Side-chain substitutions in a minibinder against a phage tail protein

The target is a phage tail protein with the sequence: MEKQVSQSSLRALALAPMAGFRTKVVTVPEWENATVKLREPSAQAWLEWQQVLNPKQTDGETDELTAAERALRNKSADVVLFIDVLLEEDGTQVFSEEDKPQVELFYGPVHARLLKQALDLTTSAAEVEKP

The starting minibinder has the sequence: SEGETEEEREERILDKIAKFIKKVGKKALQKPGVNTNLAKKFMYKAYNYEATPEMSLEEGVRLFRAFLRFLKDQGVELSEESRKAMEEIKRLVN

Folding the sequences together gives this model.
Amino acid sequence: MEKQVSQSSLRALALAPMAGFRTKVVTVPEWENATVKLREPSAQAWLEWQQVLNPKQTDGETDELTAAERALRNKSADVVLFIDVLLEEDGTQVFSEEDKPQVELFYGPVHARLLKQALDLTTSAAEVEKP
Amino acid sequence: SEGETEEEREERILDKIAKFIKKVGKKALQKPGVNTNLAKKFMYKAYNYEATPEMSLEEGVRLFRAFLRFLKDQGVELSEESRKAMEEIKRLVN
């Protein structure tokens, strides 16, 4: 009889990368119909994202970046979030911080779509909570 | 007197909305107990517009109004400068 579900099993569930976050399993047709798990961004990923976009921490900042430079900065910030939210079905991260330069090189519309889907997990929660 | 196209006018309004959300969102993050993830998501949309300006005026007005509801729901008070910016945007989108 399977009574071996123990405190360690519950502890493992509670400590999983997904334990405190909403998740969604999606199929990616462009990747031969691979299945991935998306999660809301972590607080740490949001902090790093903010530091990429506003390293000087100025109020209402206006910078002197060209349009191309702003696009590159925004892509780098998006990659920070993307690496954080893209998981294998078992909840392990697909990419790590060490992969960031390579992910930036190939980041494109499919990755951006997946990031948007992950961010929408947060938006859905806020909209449901409104009376 | 009429050197601004409708497209240029819409971009000017969207720029004001994005700058407002970035500035006020940053201040909202400093309020104890504020929903920081939602504030950062509003700011994400503003930064994304500034990097890739592909938002219709209708979308921008909806974003602005949703952000104002967020500020009210969270009890975020505006500085006098920010209140004036808000009222200017309201006049432009009516």

All structures and binding outcomes here are computed predictions, not measurements.

1. The pair K22A and D73E is predicted to make binding weaker. In the starting design, K22 on binder helix 1 only grazes target E61, and D73 on helix 3 has no lasting contact with the target. The mutant cannot be placed reliably, and these sparse contacts do not explain why. The starting sequence remains the working design.

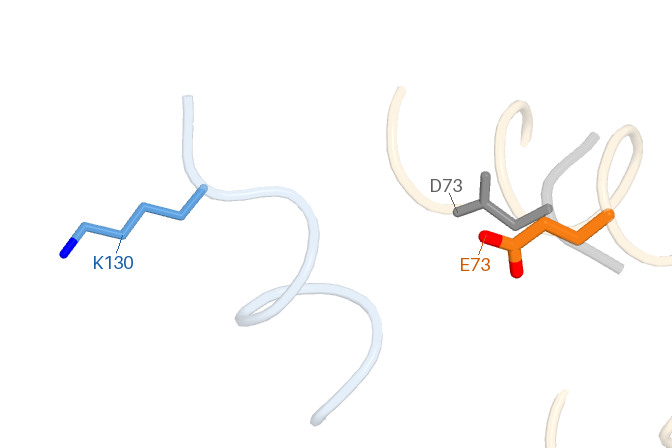
Binder mutation D73E beside target K130, with the old side chain in gray, the new one in orange and the target in blue. These views use one predicted model apiece and draw its polar contacts as dashes; the text follows the consensus of the predictions, so the two can differ.

2. If K26Q and M43L are introduced into the binder, binding is expected to weaken. K26, on helix 1, lies against a target loop, hydrogen bonding to the backbone of Q57 and T58 and forming a salt bridge with D59. Binder M43, on helix 2, just brushes target W49 and Q50. The mutant has no well-defined binding mode. Loss of the lysine's charge is a plausible cause, although the two mutations are not tested apart.

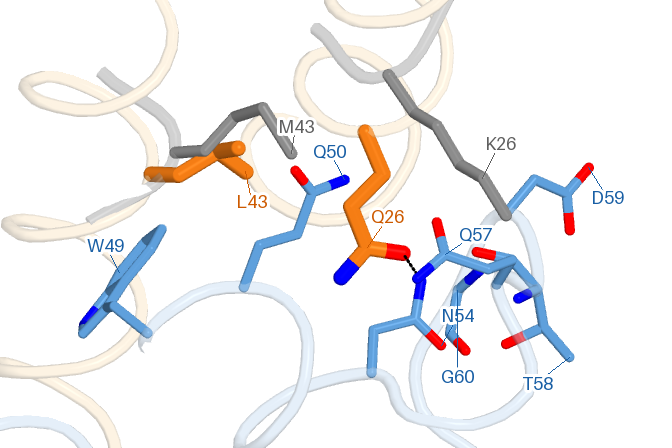
Binder mutations K26Q and M43L, with target W49, Q50 and the loop from Q57 to G60.

3. Swapping in Y44V leaves a far weaker predicted binder. Y44, on helix 2, rests against target W46, W49, L81 and L119, and both touches and hydrogen bonds to D78. No dependable complex emerges with valine, probably because its short side chain can neither span this largely hydrophobic surface nor donate a hydrogen bond.

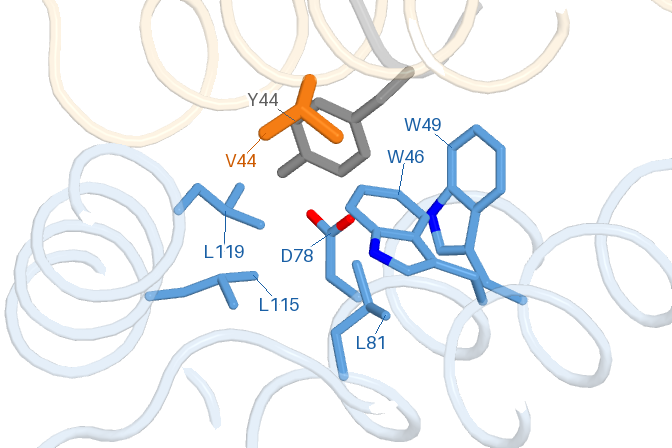
Binder mutation Y44V among target W46, W49, D78, L81 and L119.

4. With K19S, the modelled complex seems about as tightly bound as before. Neither lysine nor serine at this helix 1 position keeps up a contact with the target, which may be why the exchange matters so little. The working design retains K19.

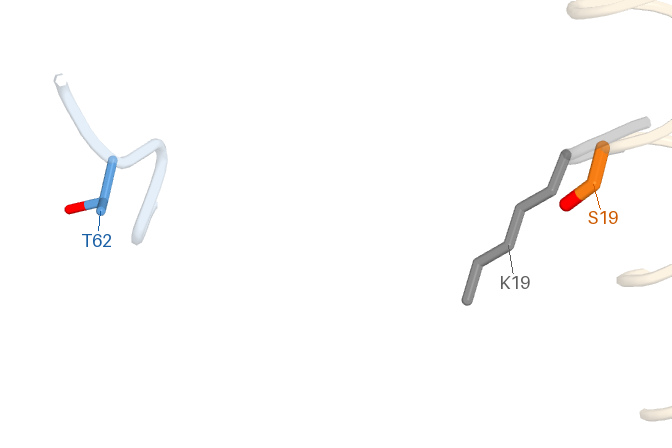
Binder mutation K19S, shown with target T62.

5. Y44W makes predicted binding stronger. Like tyrosine, tryptophan lies against target W46, W49 and L119 and hydrogen bonds to D78, though it gives up the packing against D78 and L81. Elsewhere, binder F42 gains a contact with target E127. The broader indole ring may fit the target's tryptophans better while its NH still serves the aspartate. This mutant becomes the working design.

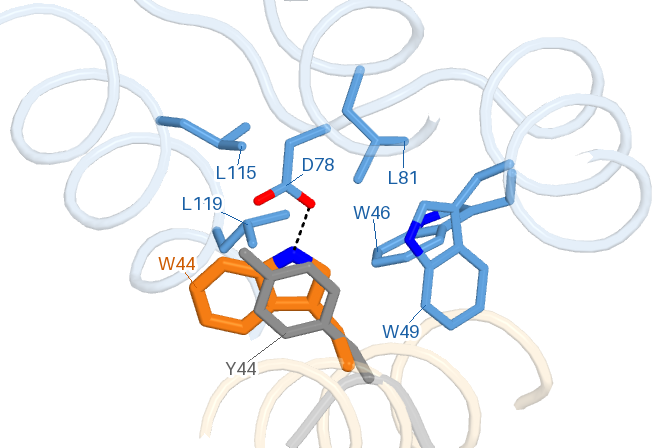
Binder mutation Y44W with target W46, W49, D78 and L119.

6. If W44I is introduced, computed binding weakens sharply. The tryptophan's contacts with target W46, W49, L119 and D78 give way to a complex too uncertain to interpret. As with valine, hydrophobicity alone appears insufficient, and the site seems to call for a flat ring bearing a hydrogen bond donor. Binder W44 stays.

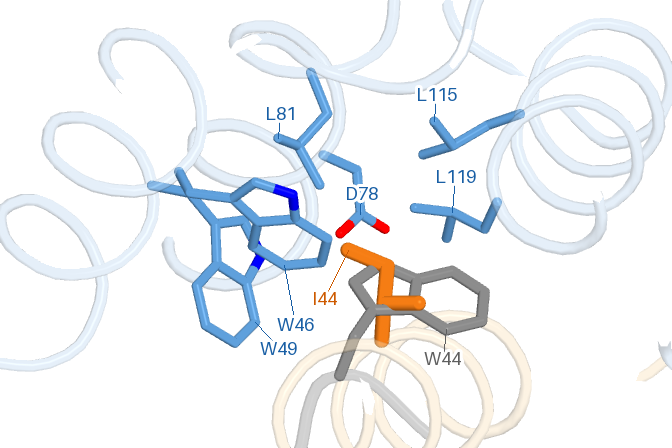
Binder mutation W44I among target W46, W49, D78 and L119.

7. Swapping in L38K is expected to leave a much weaker binder. L38, on helix 2, sits against S124 in the target's C-terminal stretch, whereas the lysine mutant finds no convincing position on the target. A charge may be costly where leucine is tucked in, but this modest contact does not explain the size of the loss. Leucine is retained.

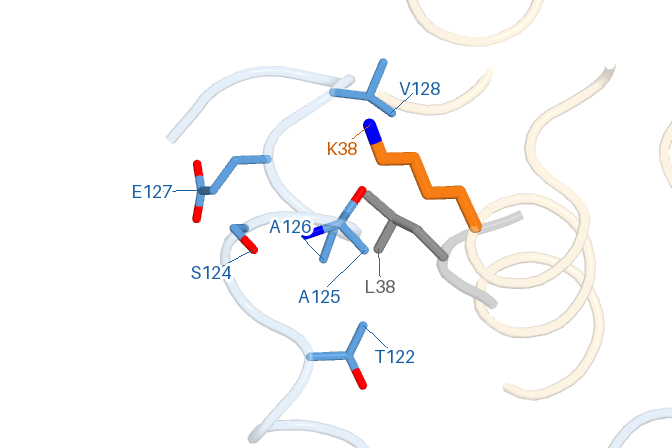
Binder mutation L38K alongside target T122, S124, A126 and E127.

8. With K40I, the predicted complex seems more loosely bound. In the working design, K40 on helix 2 runs along target W46 and W49 and hydrogen bonds to Q50. The mutant's placement is uncertain, but isoleucine, shorter and branched near the backbone, presumably lacks the reach to cover the same residues. The mutation is dropped.

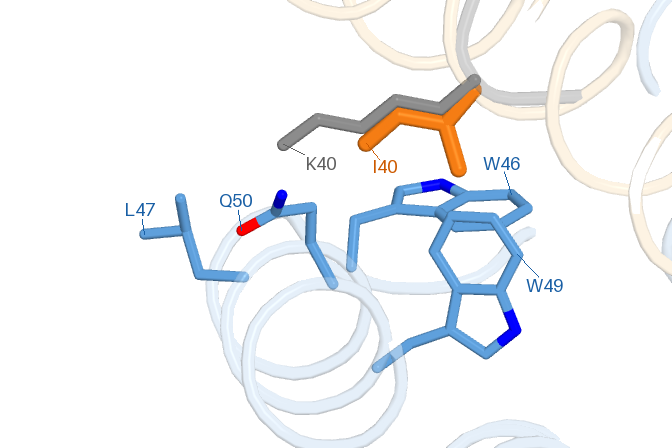
Binder mutation K40I facing target W46, L47, W49 and Q50.

9. Together, L38A and F70L make modelled binding weaker. Binder L38 rests on target S124, while the alanine only skims T122. On binder helix 3, F70 has a glancing contact with target A126 that leucine does not keep. Binder K40 also loses its packing with target W49 and its hydrogen bond to Q50. Smaller side chains may support this edge of the interface less well, though either mutation could be responsible. Neither is kept.

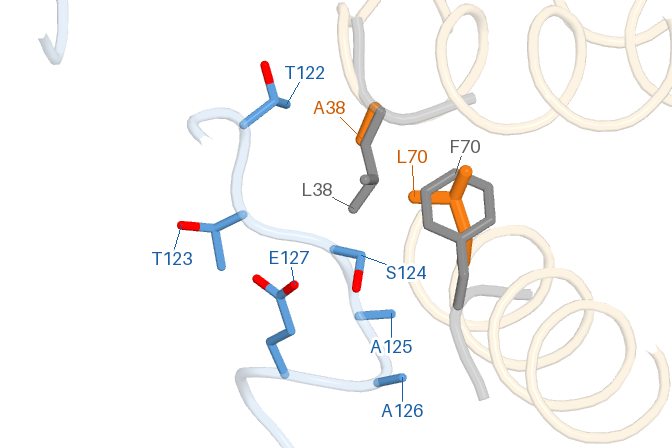
Binder mutations L38A and F70L with the target segment from T122 to E127.

10. If A51L is introduced, binding is predicted to weaken. A51, on helix 2, fits against target N74, and leucine meets A71 and K75 instead. New polar contacts join binder E50 to target R73 and N74, and the backbone of binder Y47 to N74. However, binder N37, K40 and F42 lose their packing against target W46, W49 and E127, respectively. The extra bulk may shift the helix, gaining contacts at one end at the expense of the rest. Alanine stays.

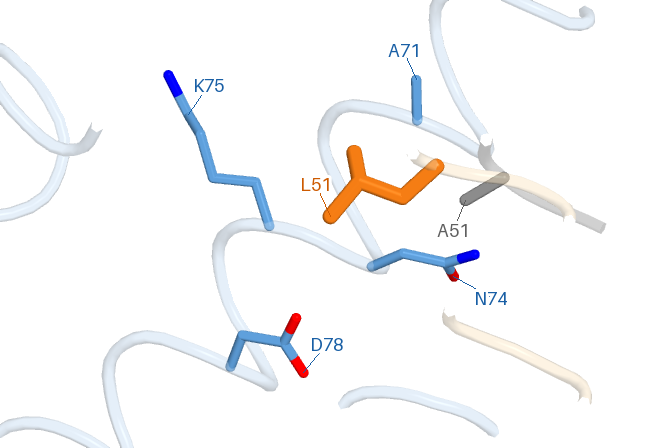
Binder mutation A51L near target A71, N74 and K75.

11. Swapping in N37W leaves a binder with far weaker computed affinity. N37, on helix 2, lies against target W46, and the mutant yields no trustworthy bound structure. A bulky, rigid indole may simply not fit the space available here. The working design is unchanged.

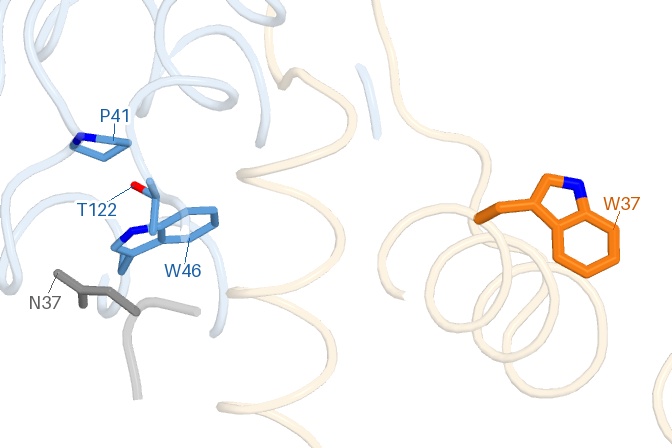
Binder mutation N37W, laid onto the earlier design's pose, with target P41, W46 and T122.

12. With F42M, the complex is modelled as more loosely bound. F42, on binder helix 2, leans on target E127, whereas methionine makes only marginal contact with S124 and A126. The flexible chain probably offers this target loop a poorer resting surface than the ring does. Phenylalanine is retained.

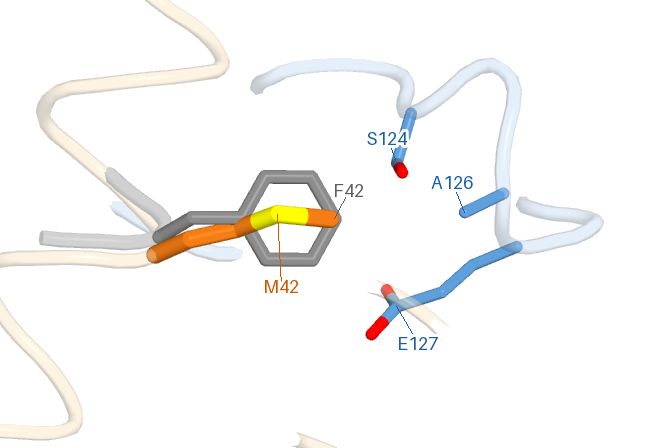
Binder mutation F42M beside target S124, A126 and E127.

13. L29Y with N48R makes predicted binding weaker. On binder helix 1, tyrosine turns a faint contact with target Q50 into packing and a hydrogen bond. On helix 2, arginine exchanges a slight contact with target N74 for an equally slight one with A112. Meanwhile, binder K40 loses its hydrogen bond to target Q50, binder F42 its packing with E127, and binder R69 its hydrogen bond to the A126 backbone. These losses seem to outweigh the local gain, and the pair is set aside.

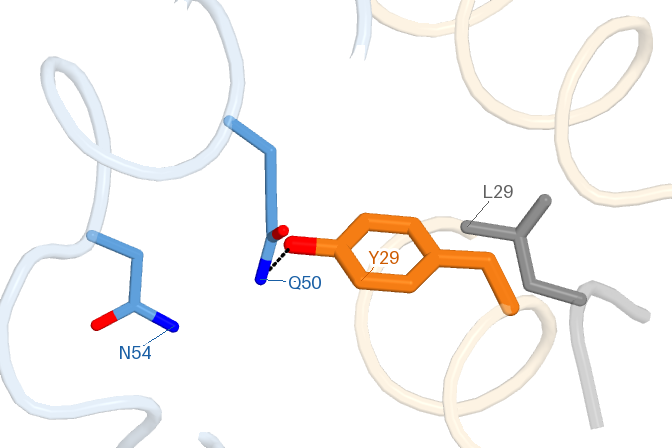
Binder mutation L29Y with target Q50 and N54.

14. If K40Y is introduced, binding is predicted to improve greatly. Tyrosine keeps the lysine's contacts with target W46 and W49 and packs against Q50 in place of the hydrogen bond. Binder K23 now meets target D59, and binder M43 settles against W49, although binder N37, F42 and R69 lose their respective holds on target W46, E127 and A126. Given the result with isoleucine, the benefit probably comes from a long aromatic side chain covering the tryptophans, rather than from hydrophobicity as such. K40Y joins Y44W in the working design.

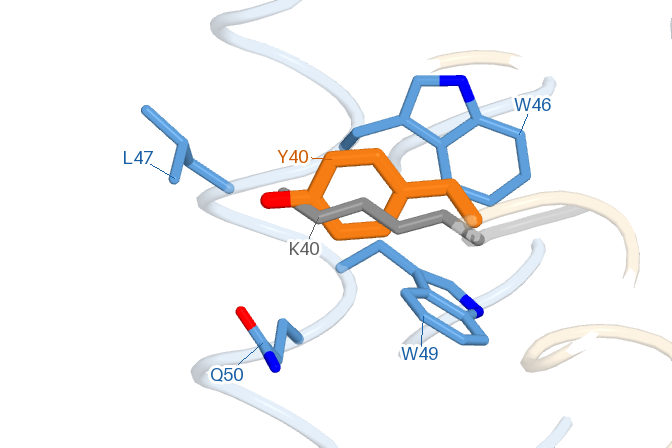
Binder mutation K40Y against target W46, L47, W49 and Q50.

15. Swapping in K19I is expected to leave an about equally good binder. K19 now lightly touches target G60 and T62, and isoleucine has no persistent partner. Taken with the serine mutant, this suggests that the position contributes little to recognition. The mutation is not carried forward.

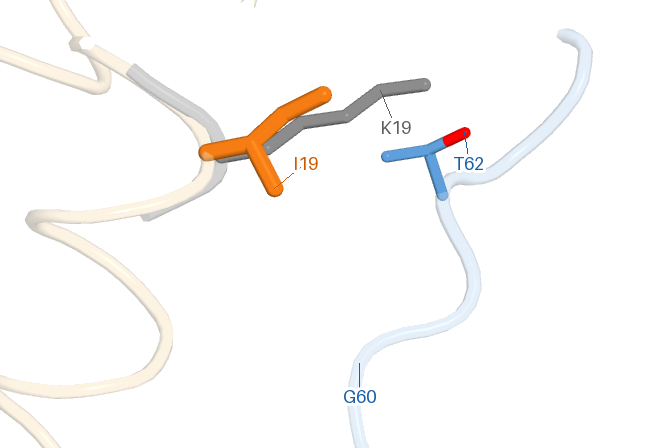
Binder mutation K19I, shown with target G60 and T62.

16. With W44Y and E54N, the computed complex seems more loosely bound. Tyrosine keeps the tryptophan's contacts and again packs against target D78 and L81, but binder K26 loses its salt bridge to target D59, and binder M43 its packing with W49. Position 54, in a binder loop, does not engage the target in either form. The reversal at 44 is the likelier cause, since mutant 5 favors tryptophan there. Both mutations are dropped.

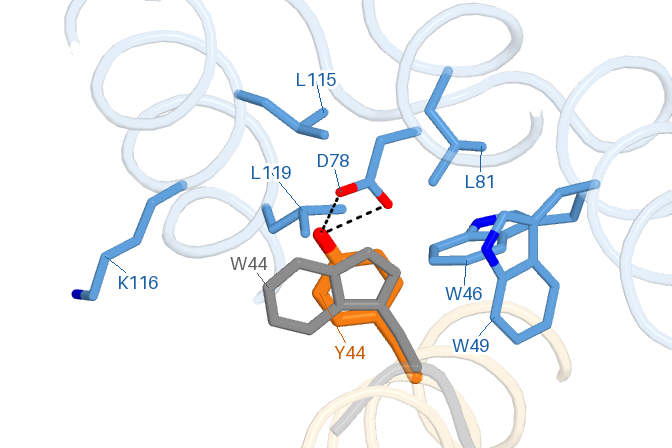
Binder mutation W44Y among target W46, W49, D78, L81 and L119.

17. The combination of N37Q and D73E is predicted to make binding stronger. Binder N37 at this stage only grazes target E40, P41, W46 and T122, whereas glutamine hydrogen bonds to W46 and the backbone of P41. An extra methylene plausibly brings the amide within reach without the bulk of tryptophan. Binder position 73 goes from no regular contact to a fleeting one with target A126. The contacts point toward N37Q, but no mutant isolates it, and both mutations are kept.

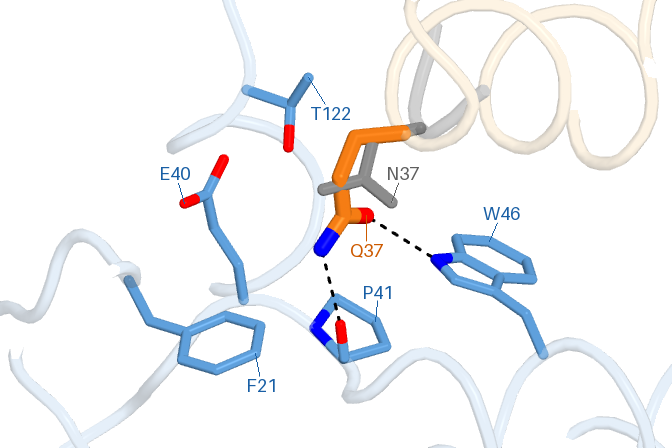
Binder mutation N37Q with target F21, E40, P41, W46 and T122.

The best design is mutant 17, which carries N37Q, K40Y, Y44W and D73E. It has a confidently modelled interface and far stronger predicted binding than the start. Its sequence is: SEGETEEEREERILDKIAKFIKKVGKKALQKPGVNTQLAYKFMWKAYNYEATPEMSLEEGVRLFRAFLRFLKEQGVELSEESRKAMEEIKRLVN

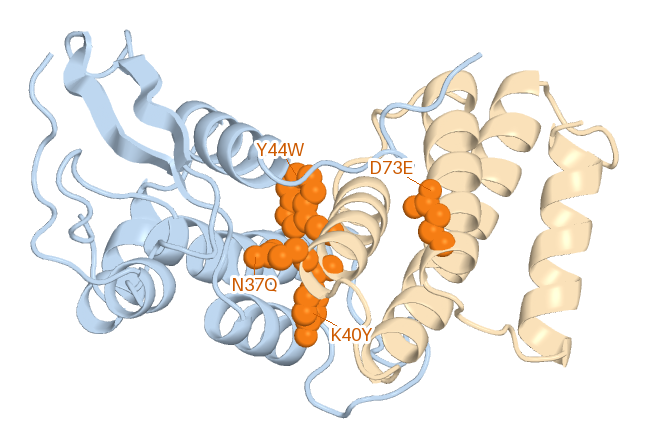
The final complex, with the target in pale blue, the binder in pale orange and the side chains that differ from the start as orange spheres.

The predictions favor a binder whose helix 2 presents large aromatic side chains to target W46 and W49. Binder position 44 does best with tryptophan, followed by tyrosine, both of which also hydrogen bond to target D78. Position 40 prefers tyrosine to lysine, and position 37 appears suited to a slender polar side chain such as glutamine. Along the same helix, M43 and Y47 add packing against target W49, while L38, F42 and the small A51 fare better than their tested replacements.

Basic residues line the margins of the final model. Binder K23 and K26 meet the target loop at D59 and Q57, binder K41 and K45 form salt bridges with target E127, and binder R69 pairs with target E129, although none is tested alone. Binder position 19 is tolerant. The predictions disfavor branched aliphatic residues at binder positions 40 and 44, a positive charge at 38, a bulky ring at 37 and extra volume at 51.